Q: What is the target?

A: An HMG box domain-containing protein from Diversispora epigaea, possibly just one domain. The site spans helices and loops, mixing aromatic side chains with many lysines and arginines.

Q: The target sequence is: MNSFDTLLANINRNNIHPPPEIEEVLNFFNSKKPMRDYNRCHTYKIFRYSVAKECKRIGEFNAILIGRTTNHLWNTSTSQEKAEYFNLAQRLYKKNKIYPTRRSSERKSITTVI

The starting antibody Fv is: VH: QVQLVQSGAEVKKPGSSVKVSCKASGGSISKMLISWVRQAPGQGLEWMGWIFTKGGSTNYAQKFQGRVIITADESSNTAYMELNSLKSEDTAVYYCAKDDSDEEQLLFFLDLRGFDIWGQGTMVTVSS VL: DIVLTQTPLSLPVSLGDQASISCRSSQSLVDKDGDIDLHWYLQKPGQSPKLLIYKVSDRASGVPDRFSGSGSGTDFTLKISRVEAEDLGVYFCSQADYTGIITFGAGTKLELK

Folding the sequences together gives this model.
Amino acid sequence: MNSFDTLLANINRNNIHPPPEIEEVLNFFNSKKPMRDYNRCHTYKIFRYSVAKECKRIGEFNAILIGRTTNHLWNTSTSQEKAEYFNLAQRLYKKNKIYPTRRSSERKSITTVI
Amino acid sequence: QVQLVQSGAEVKKPGSSVKVSCKASGGSISKMLISWVRQAPGQGLEWMGWIFTKGGSTNYAQKFQGRVIITADESSNTAYMELNSLKSEDTAVYYCAKDDSDEEQLLFFLDLRGFDIWGQGTMVTVSS
Amino acid sequence: DIVLTQTPLSLPVSLGDQASISCRSSQSLVDKDGDIDLHWYLQKPGQSPKLLIYKVSDRASGVPDRFSGSGSGTDFTLKISRVEAEDLGVYFCSQADYTGIITFGAGTKLELK
Repeated sequence: MNSFDTLLANINRNNIHPPPEIEEVLNFFNSKKPMRDYNRCHTYKIFRYSVAKECKRIGEFNAILIGRTTNHLWNTSTSQEKAEYFNLAQRLYKKNKIYPTRRSSERKSITTVI
Repeated sequence: QVQLVQSGAEVKKPGSSVKVSCKASGGSISKMLISWVRQAPGQGLEWMGWIFTKGGSTNYAQKFQGRVIITADESSNTAYMELNSLKSEDTAVYYCAKDDSDEEQLLFFLDLRGFDIWGQGTMVTVSS
Repeated sequence: DIVLTQTPLSLPVSLGDQASISCRSSQSLVDKDGDIDLHWYLQKPGQSPKLLIYKVSDRASGVPDRFSGSGSGTDFTLKISRVEAEDLGVYFCSQADYTGIITFGAGTKLELK
């Protein structure tokens, strides 16, 4: 059994569906670099967060393998399961527009010689 | 501030191997995603692969699968790119480059933000 | 692998001109979460490439505001509002897919008429 099949066999889908609570997601993403100009927390990214969290619980940290696993699990999710993640993404986008994260200061991270 | 300094130019014969080093300063190389990118004379940029030690992963362009080995040594804070079975078309400048993304974004998402720090390049010439 | 096609391959300009460079991908770069990992670099003669724009439109540190990026789907554009001498060189677009496979466009040489 290859590493992909092994990881899939060990994943507990109940840790992926239903989606996590909005505050968990908000806290994770708001501690990072400033979000982009449009929807910051897209449906796939939130779904990948859940899959990656489950993979790390199992002891798998390989980002390529996690990415393949995410795509597979998304493609085999039901329409209702996908809709629940879409709903969470929309609620997160609306909430994040009201309380945007402060942009990281780029001046602190670079020394320029003129 | 992170800097990447590469080993010096190399002249190689066809069929041999080359190993180019890329020493990081200003941060731990194990927490960085380090790519290798080459550029043949007068040509464009060609991505070869990357290593992300903290995530336990490497990835290679299909063209280089089986010929390229990318490694990192935490104790010397140095990444390496080894290219085997050299041919004349492997004559190029070889760059190492660090992705701008932070450790957690790499671990969770493999969120690549482009190469913000580049080494100076290493010329590798393959000729008989 | 995703192919990036840049046009034009050579762009002759006069200083002060507006310049526009296109990067077209062989498939949509908008992934399932809407994230677009498309970046732009400038390589000046004899130098390593330098990151200009990341994630379609965000300027890297120290990059002047005369550089702007835009686009979505398969079509992306880098614009320079007023070309200066230090802007001459070869511009590359790049992308990363969700598995971390990276490809570059062939480059666009910005040069004086």

How should I read the results?

A: All structures and binding changes are computed, not measured. Numbering runs sequentially along each chain. Each mutant is compared with the parent sequence, the best design so far.

Q: Does heavy R113L make predicted binding stronger or weaker?

A: Stronger. This CDR-H3 arginine sits near target K33 and R36, like charges together. Leucine only grazes R36, and the pose shifts. Removing the repulsion probably helps. The swap is kept.

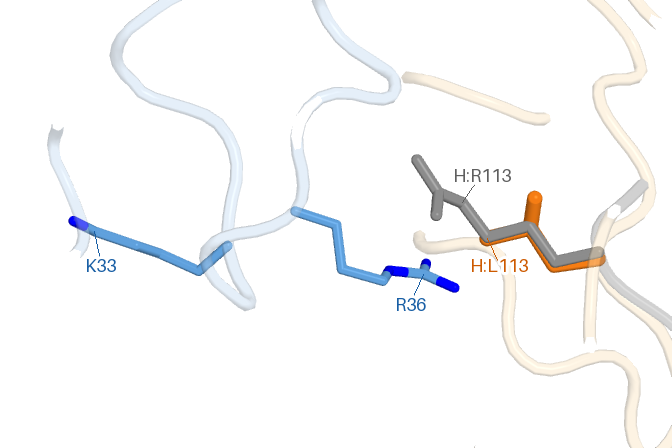
Heavy R113L beside target K33 and R36, with the old side chain gray, the new one orange and target residues blue. These views use one predicted model apiece and draw its polar contacts as dashes; the text counts only contacts that most of the models share.

Q: Does heavy G55A with light K32S hold the target more firmly than the parent sequence?

A: No, far less firmly, by prediction. Alanine in CDR-H2 rests against target F61, which glycine only brushes. In CDR-L1, serine gives up lysine's contact with target Y44, and light D33 loses a hydrogen bond to target K45's backbone. Either swap could be responsible.

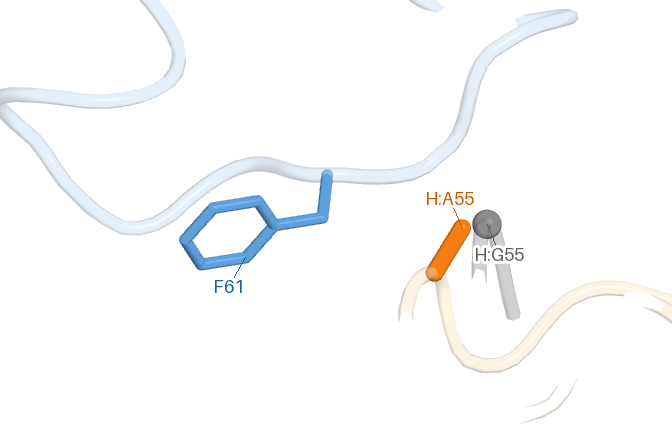
Heavy G55A beside target F61.

Q: Evaluate heavy G56N with heavy F108R: better, worse or equivalent?

A: Much worse in the model, with no reliable placement. G56 merely skirts target N62, but F108 in CDR-H3 nestles against target F28, Y49, A52, K53 and K56. Arginine plausibly suits that greasy, lysine-flanked surface poorly, though neither swap is isolated.

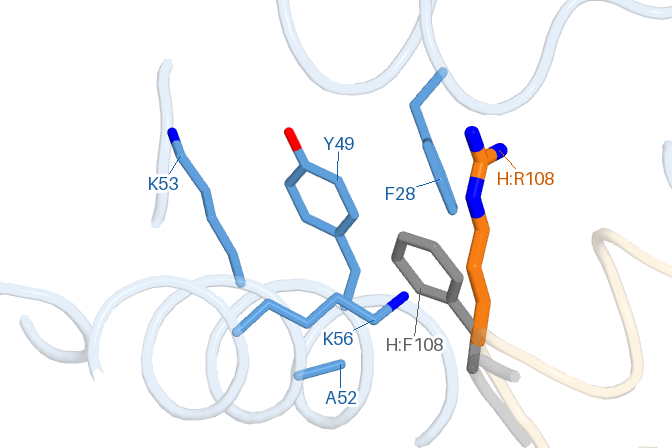
Heavy F108R with target F28, Y49, A52, K53 and K56.

Q: Classify heavy S57F: affinity-enhancing, affinity-reducing or neutral?

A: Predicted to be strongly affinity-reducing. This CDR-H2 serine hardly reaches target N62, whereas phenylalanine presses on N62 and A63. Despite gains elsewhere, heavy W50 loses target I64, heavy F108 loses K56 and light D33 loses packing with K45. The bulk may disturb the fit.

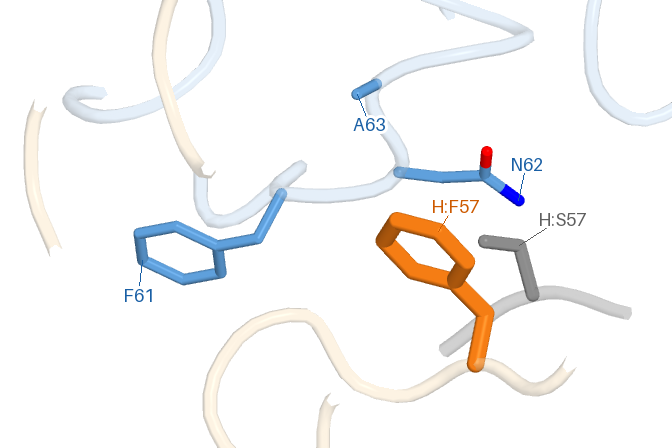
Heavy S57F with target F61, N62 and A63.

Q: Is heavy F108W with light D33R worth it?

A: Not for binding; little change is expected. Tryptophan keeps phenylalanine's partners. In CDR-L1, arginine retains the backbone hydrogen bond to target H42 but trades K45 for Y44, while light K32 gains target W74 and N75. The swaps could offset each other, and neither is kept.

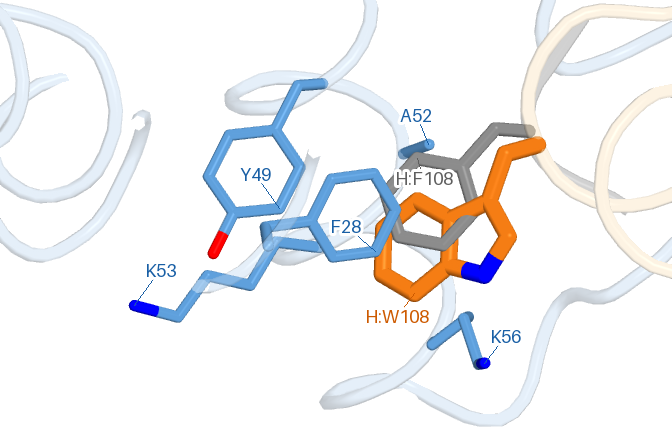
Heavy F108W with target F28, Y49, A52, K53 and K56.

Q: Is the heavy E104L, light Y98L mutant predicted to bind better?

A: No, worse. Leucine in CDR-H3 reaches target F28 but forfeits glutamate's salt bridge with target K32. In CDR-L3, tyrosine's faint contact with target N71 disappears. The lost charge pair is a plausible cause, but the swaps come together.

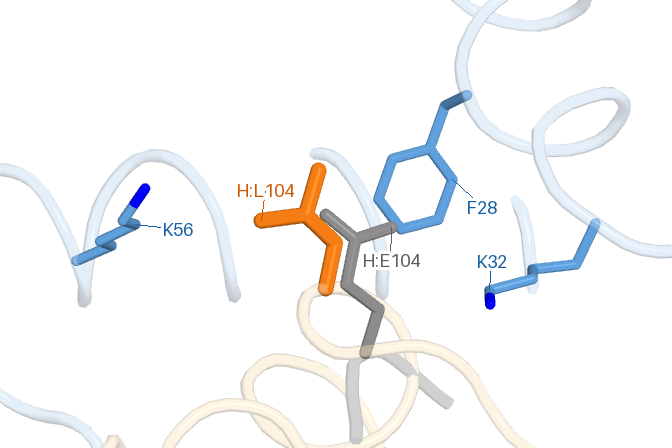
Heavy E104L with target F28, K32 and K56.

Q: Stronger or weaker with heavy F108L?

A: Far weaker, the model predicts. Of phenylalanine's partners, leucine keeps only target F28, and the backbone hydrogen bond to R48 goes too. Since tryptophan preserves those contacts, this position seems to need a broad aromatic ring.

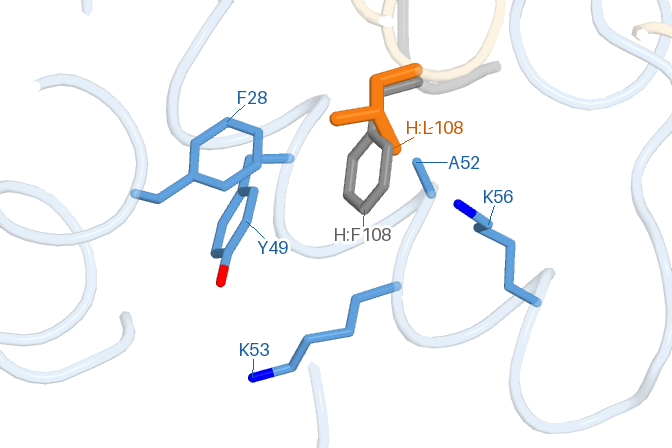
Heavy F108L with target F28, Y49, A52, K53 and K56.

Q: Would heavy L106F with light D33S grip more firmly?

A: No, a looser hold is predicted. Phenylalanine in CDR-H3 makes fuller contact with target A63, but serine drops aspartate's hydrogen bond to target K45's backbone. The pose shifts, forming new salt bridges while breaking heavy D111's with K45. Neither swap can be singled out.

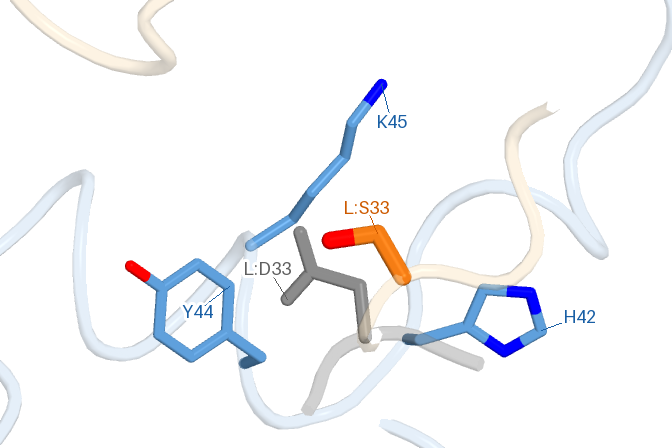
Light D33S with target H42, Y44 and K45.

Q: How does heavy G55L rate: better, worse or equivalent?

A: Far worse as modelled, with no dependable pose. Glycine lies just against target F61, N62 and A63. Together with the alanine mutant, this suggests little room for a side chain, or a loop that needs glycine's flexibility.

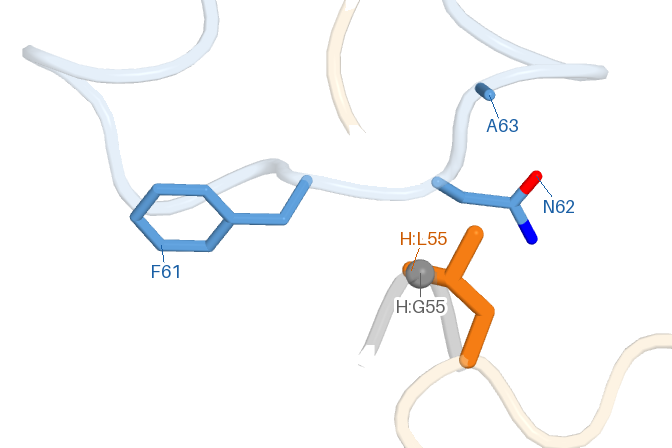
Heavy G55L with target F61, N62 and A63.

Q: Does heavy D100E enhance affinity, reduce it or leave it alone?

A: It is predicted neutral. Neither acid holds a steady target contact from this CDR-H3 position here, and the charge is unchanged. Aspartate stays.

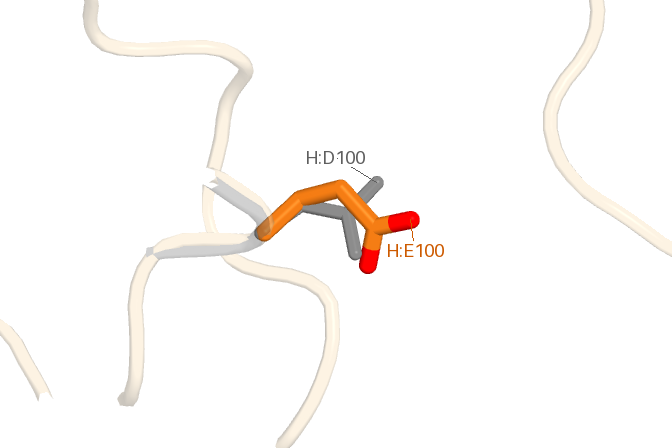
Heavy D100E, with the old binder laid onto the new pose and no target residue close enough to draw.

Q: What about heavy Q105W? Worth it?

A: Probably, yes; a gain in binding is predicted. Glutamine in CDR-H3 just grazes target K32, while tryptophan lies against F29, K32, R36 and K45. A large nonpolar surface likely suits the target's ring and the hydrocarbon stems of its basic residues. This becomes the parent sequence.

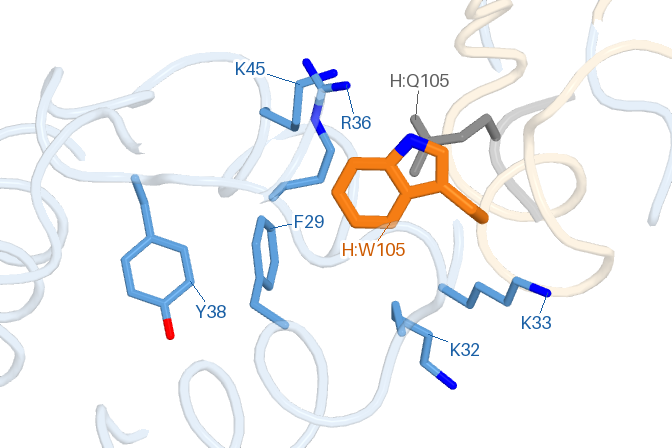
Heavy Q105W with target F29, K32, K33, R36, Y38 and K45.

Q: Is heavy T53Q with light K32R the better predicted binder?

A: Yes, better. Neither residue at heavy 53, in CDR-H2, steadily touches the target. Arginine, like lysine, leans on target Y44 and hydrogen-bonds to N71. These contacts don't explain the gain or say which swap supplies it. Both carry forward.

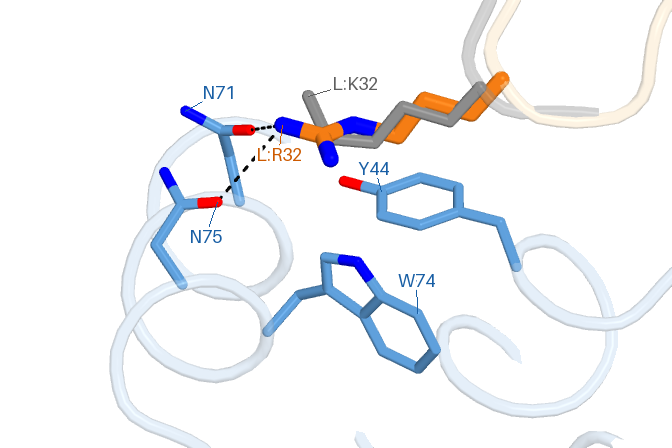
Light K32R with target Y44, N71, W74 and N75.

Q: Which word fits light D33G: stronger or weaker?

A: Weaker, by prediction. Aspartate now sits against target H42 and Y44 and hydrogen-bonds to the backbone of T43, Y44 and K45. Glycine only skims the region, and heavy D100 loses a salt bridge with target K33. Having no side chain probably loosens this anchor.

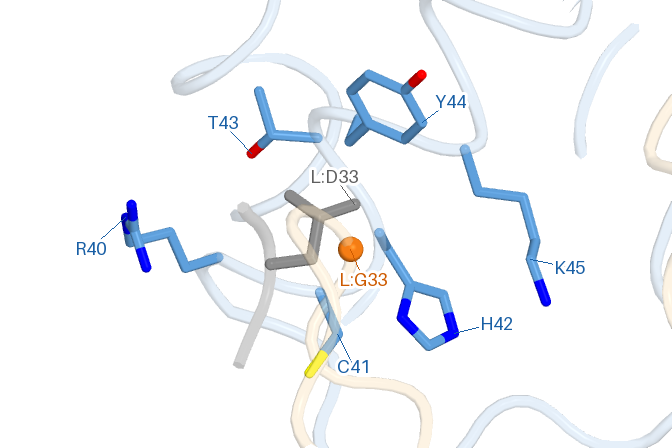
Light D33G with target R40, C41, H42, T43, Y44 and K45.

Q: Is the target held more firmly with heavy S57V?

A: No, less firmly in the model. Valine reaches target I64, where serine only brushes N62, so the contacts don't explain the drop. As with phenylalanine, a larger, greasier residue seems unwelcome.

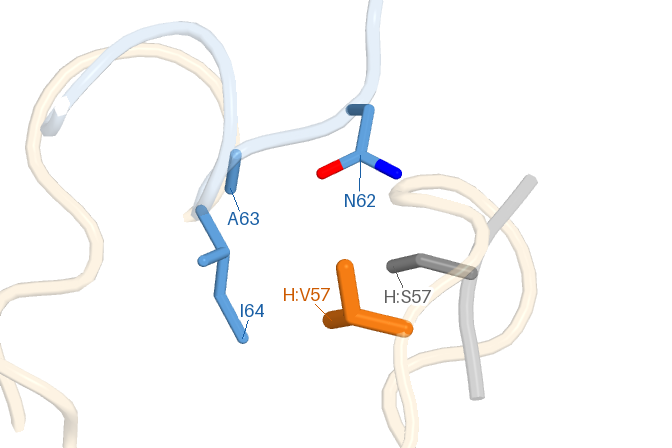
Heavy S57V with target N62, A63 and I64.

Q: Evaluate heavy W105L against the parent sequence.

A: Predicted about equivalent. Leucine gives up target F28, F29 and K45, keeps K32 and adds K33. Nonpolar contact with lysine stems may suffice without a ring. Tryptophan stays.

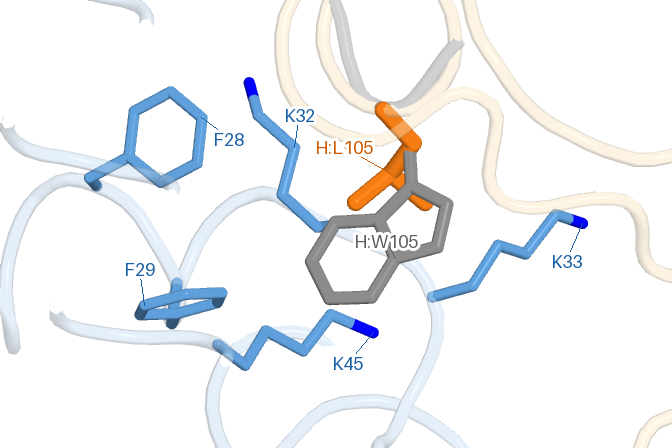
Heavy W105L with target F28, F29, K32, K33 and K45.

Q: Is heavy F109N affinity-enhancing, affinity-reducing or neutral?

A: Sharply affinity-reducing, as computed. This CDR-H3 phenylalanine fits among target F28, F29, K45, R48 and Y49, with a backbone hydrogen bond to R48. Small, polar asparagine scarcely reaches K45 and R48. New light-chain salt bridges to K45 apparently cannot replace that packing.

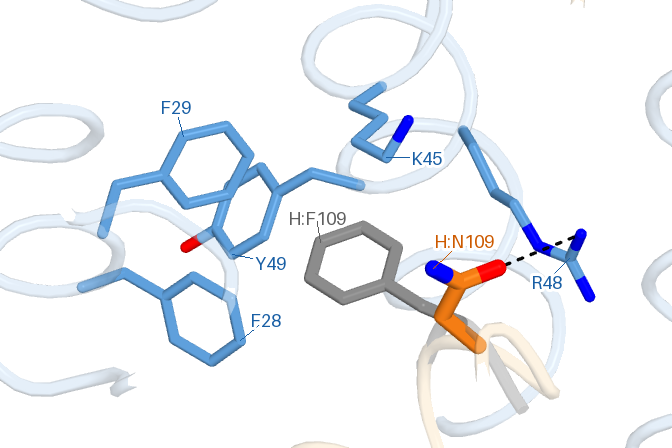
Heavy F109N with target F28, F29, K45, R48 and Y49.

Q: Which design is best overall?

A: The one carrying heavy T53Q, Q105W and R113L with light K32R. It is predicted to bind far better than the start, with a confidently modelled interface.

Its sequence is: VH: QVQLVQSGAEVKKPGSSVKVSCKASGGSISKMLISWVRQAPGQGLEWMGWIFQKGGSTNYAQKFQGRVIITADESSNTAYMELNSLKSEDTAVYYCAKDDSDEEWLLFFLDLLGFDIWGQGTMVTVSS VL: DIVLTQTPLSLPVSLGDQASISCRSSQSLVDRDGDIDLHWYLQKPGQSPKLLIYKVSDRASGVPDRFSGSGSGTDFTLKISRVEAEDLGVYFCSQADYTGIITFGAGTKLELK

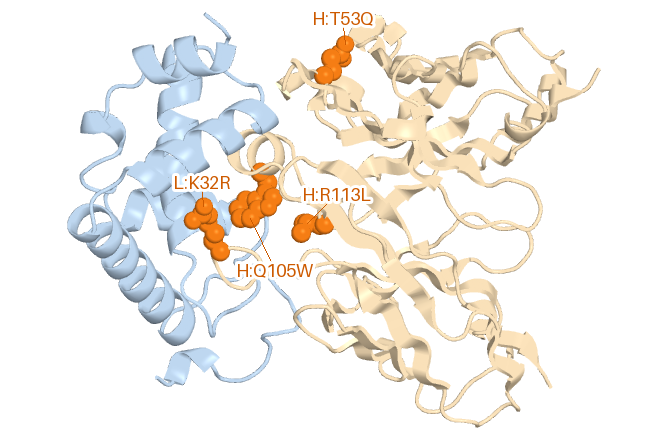
The final complex, target pale blue and binder pale orange, with side chains that differ from the start as orange spheres.

Q: What does this target want from a binder?

A: The predictions favor aromatic rings at heavy 108 and 109, covering the surface around target F28 and Y49, with tryptophan or leucine at heavy 105. Acids at heavy 100, 104 and 111 and light 58 complement the surrounding positive charge, and heavy 113 does better with leucine than arginine. In CDR-L1, the favored design has arginine at light 32 against target Y44 and N71, and aspartate at light 33 bonding to the target backbone. In CDR-H2, heavy W50 and N59 rest on target I64.

The predictions argue against enlarging heavy G55 or S57, replacing the rings at heavy 108 and 109 with smaller side chains, or trimming light D33 to glycine.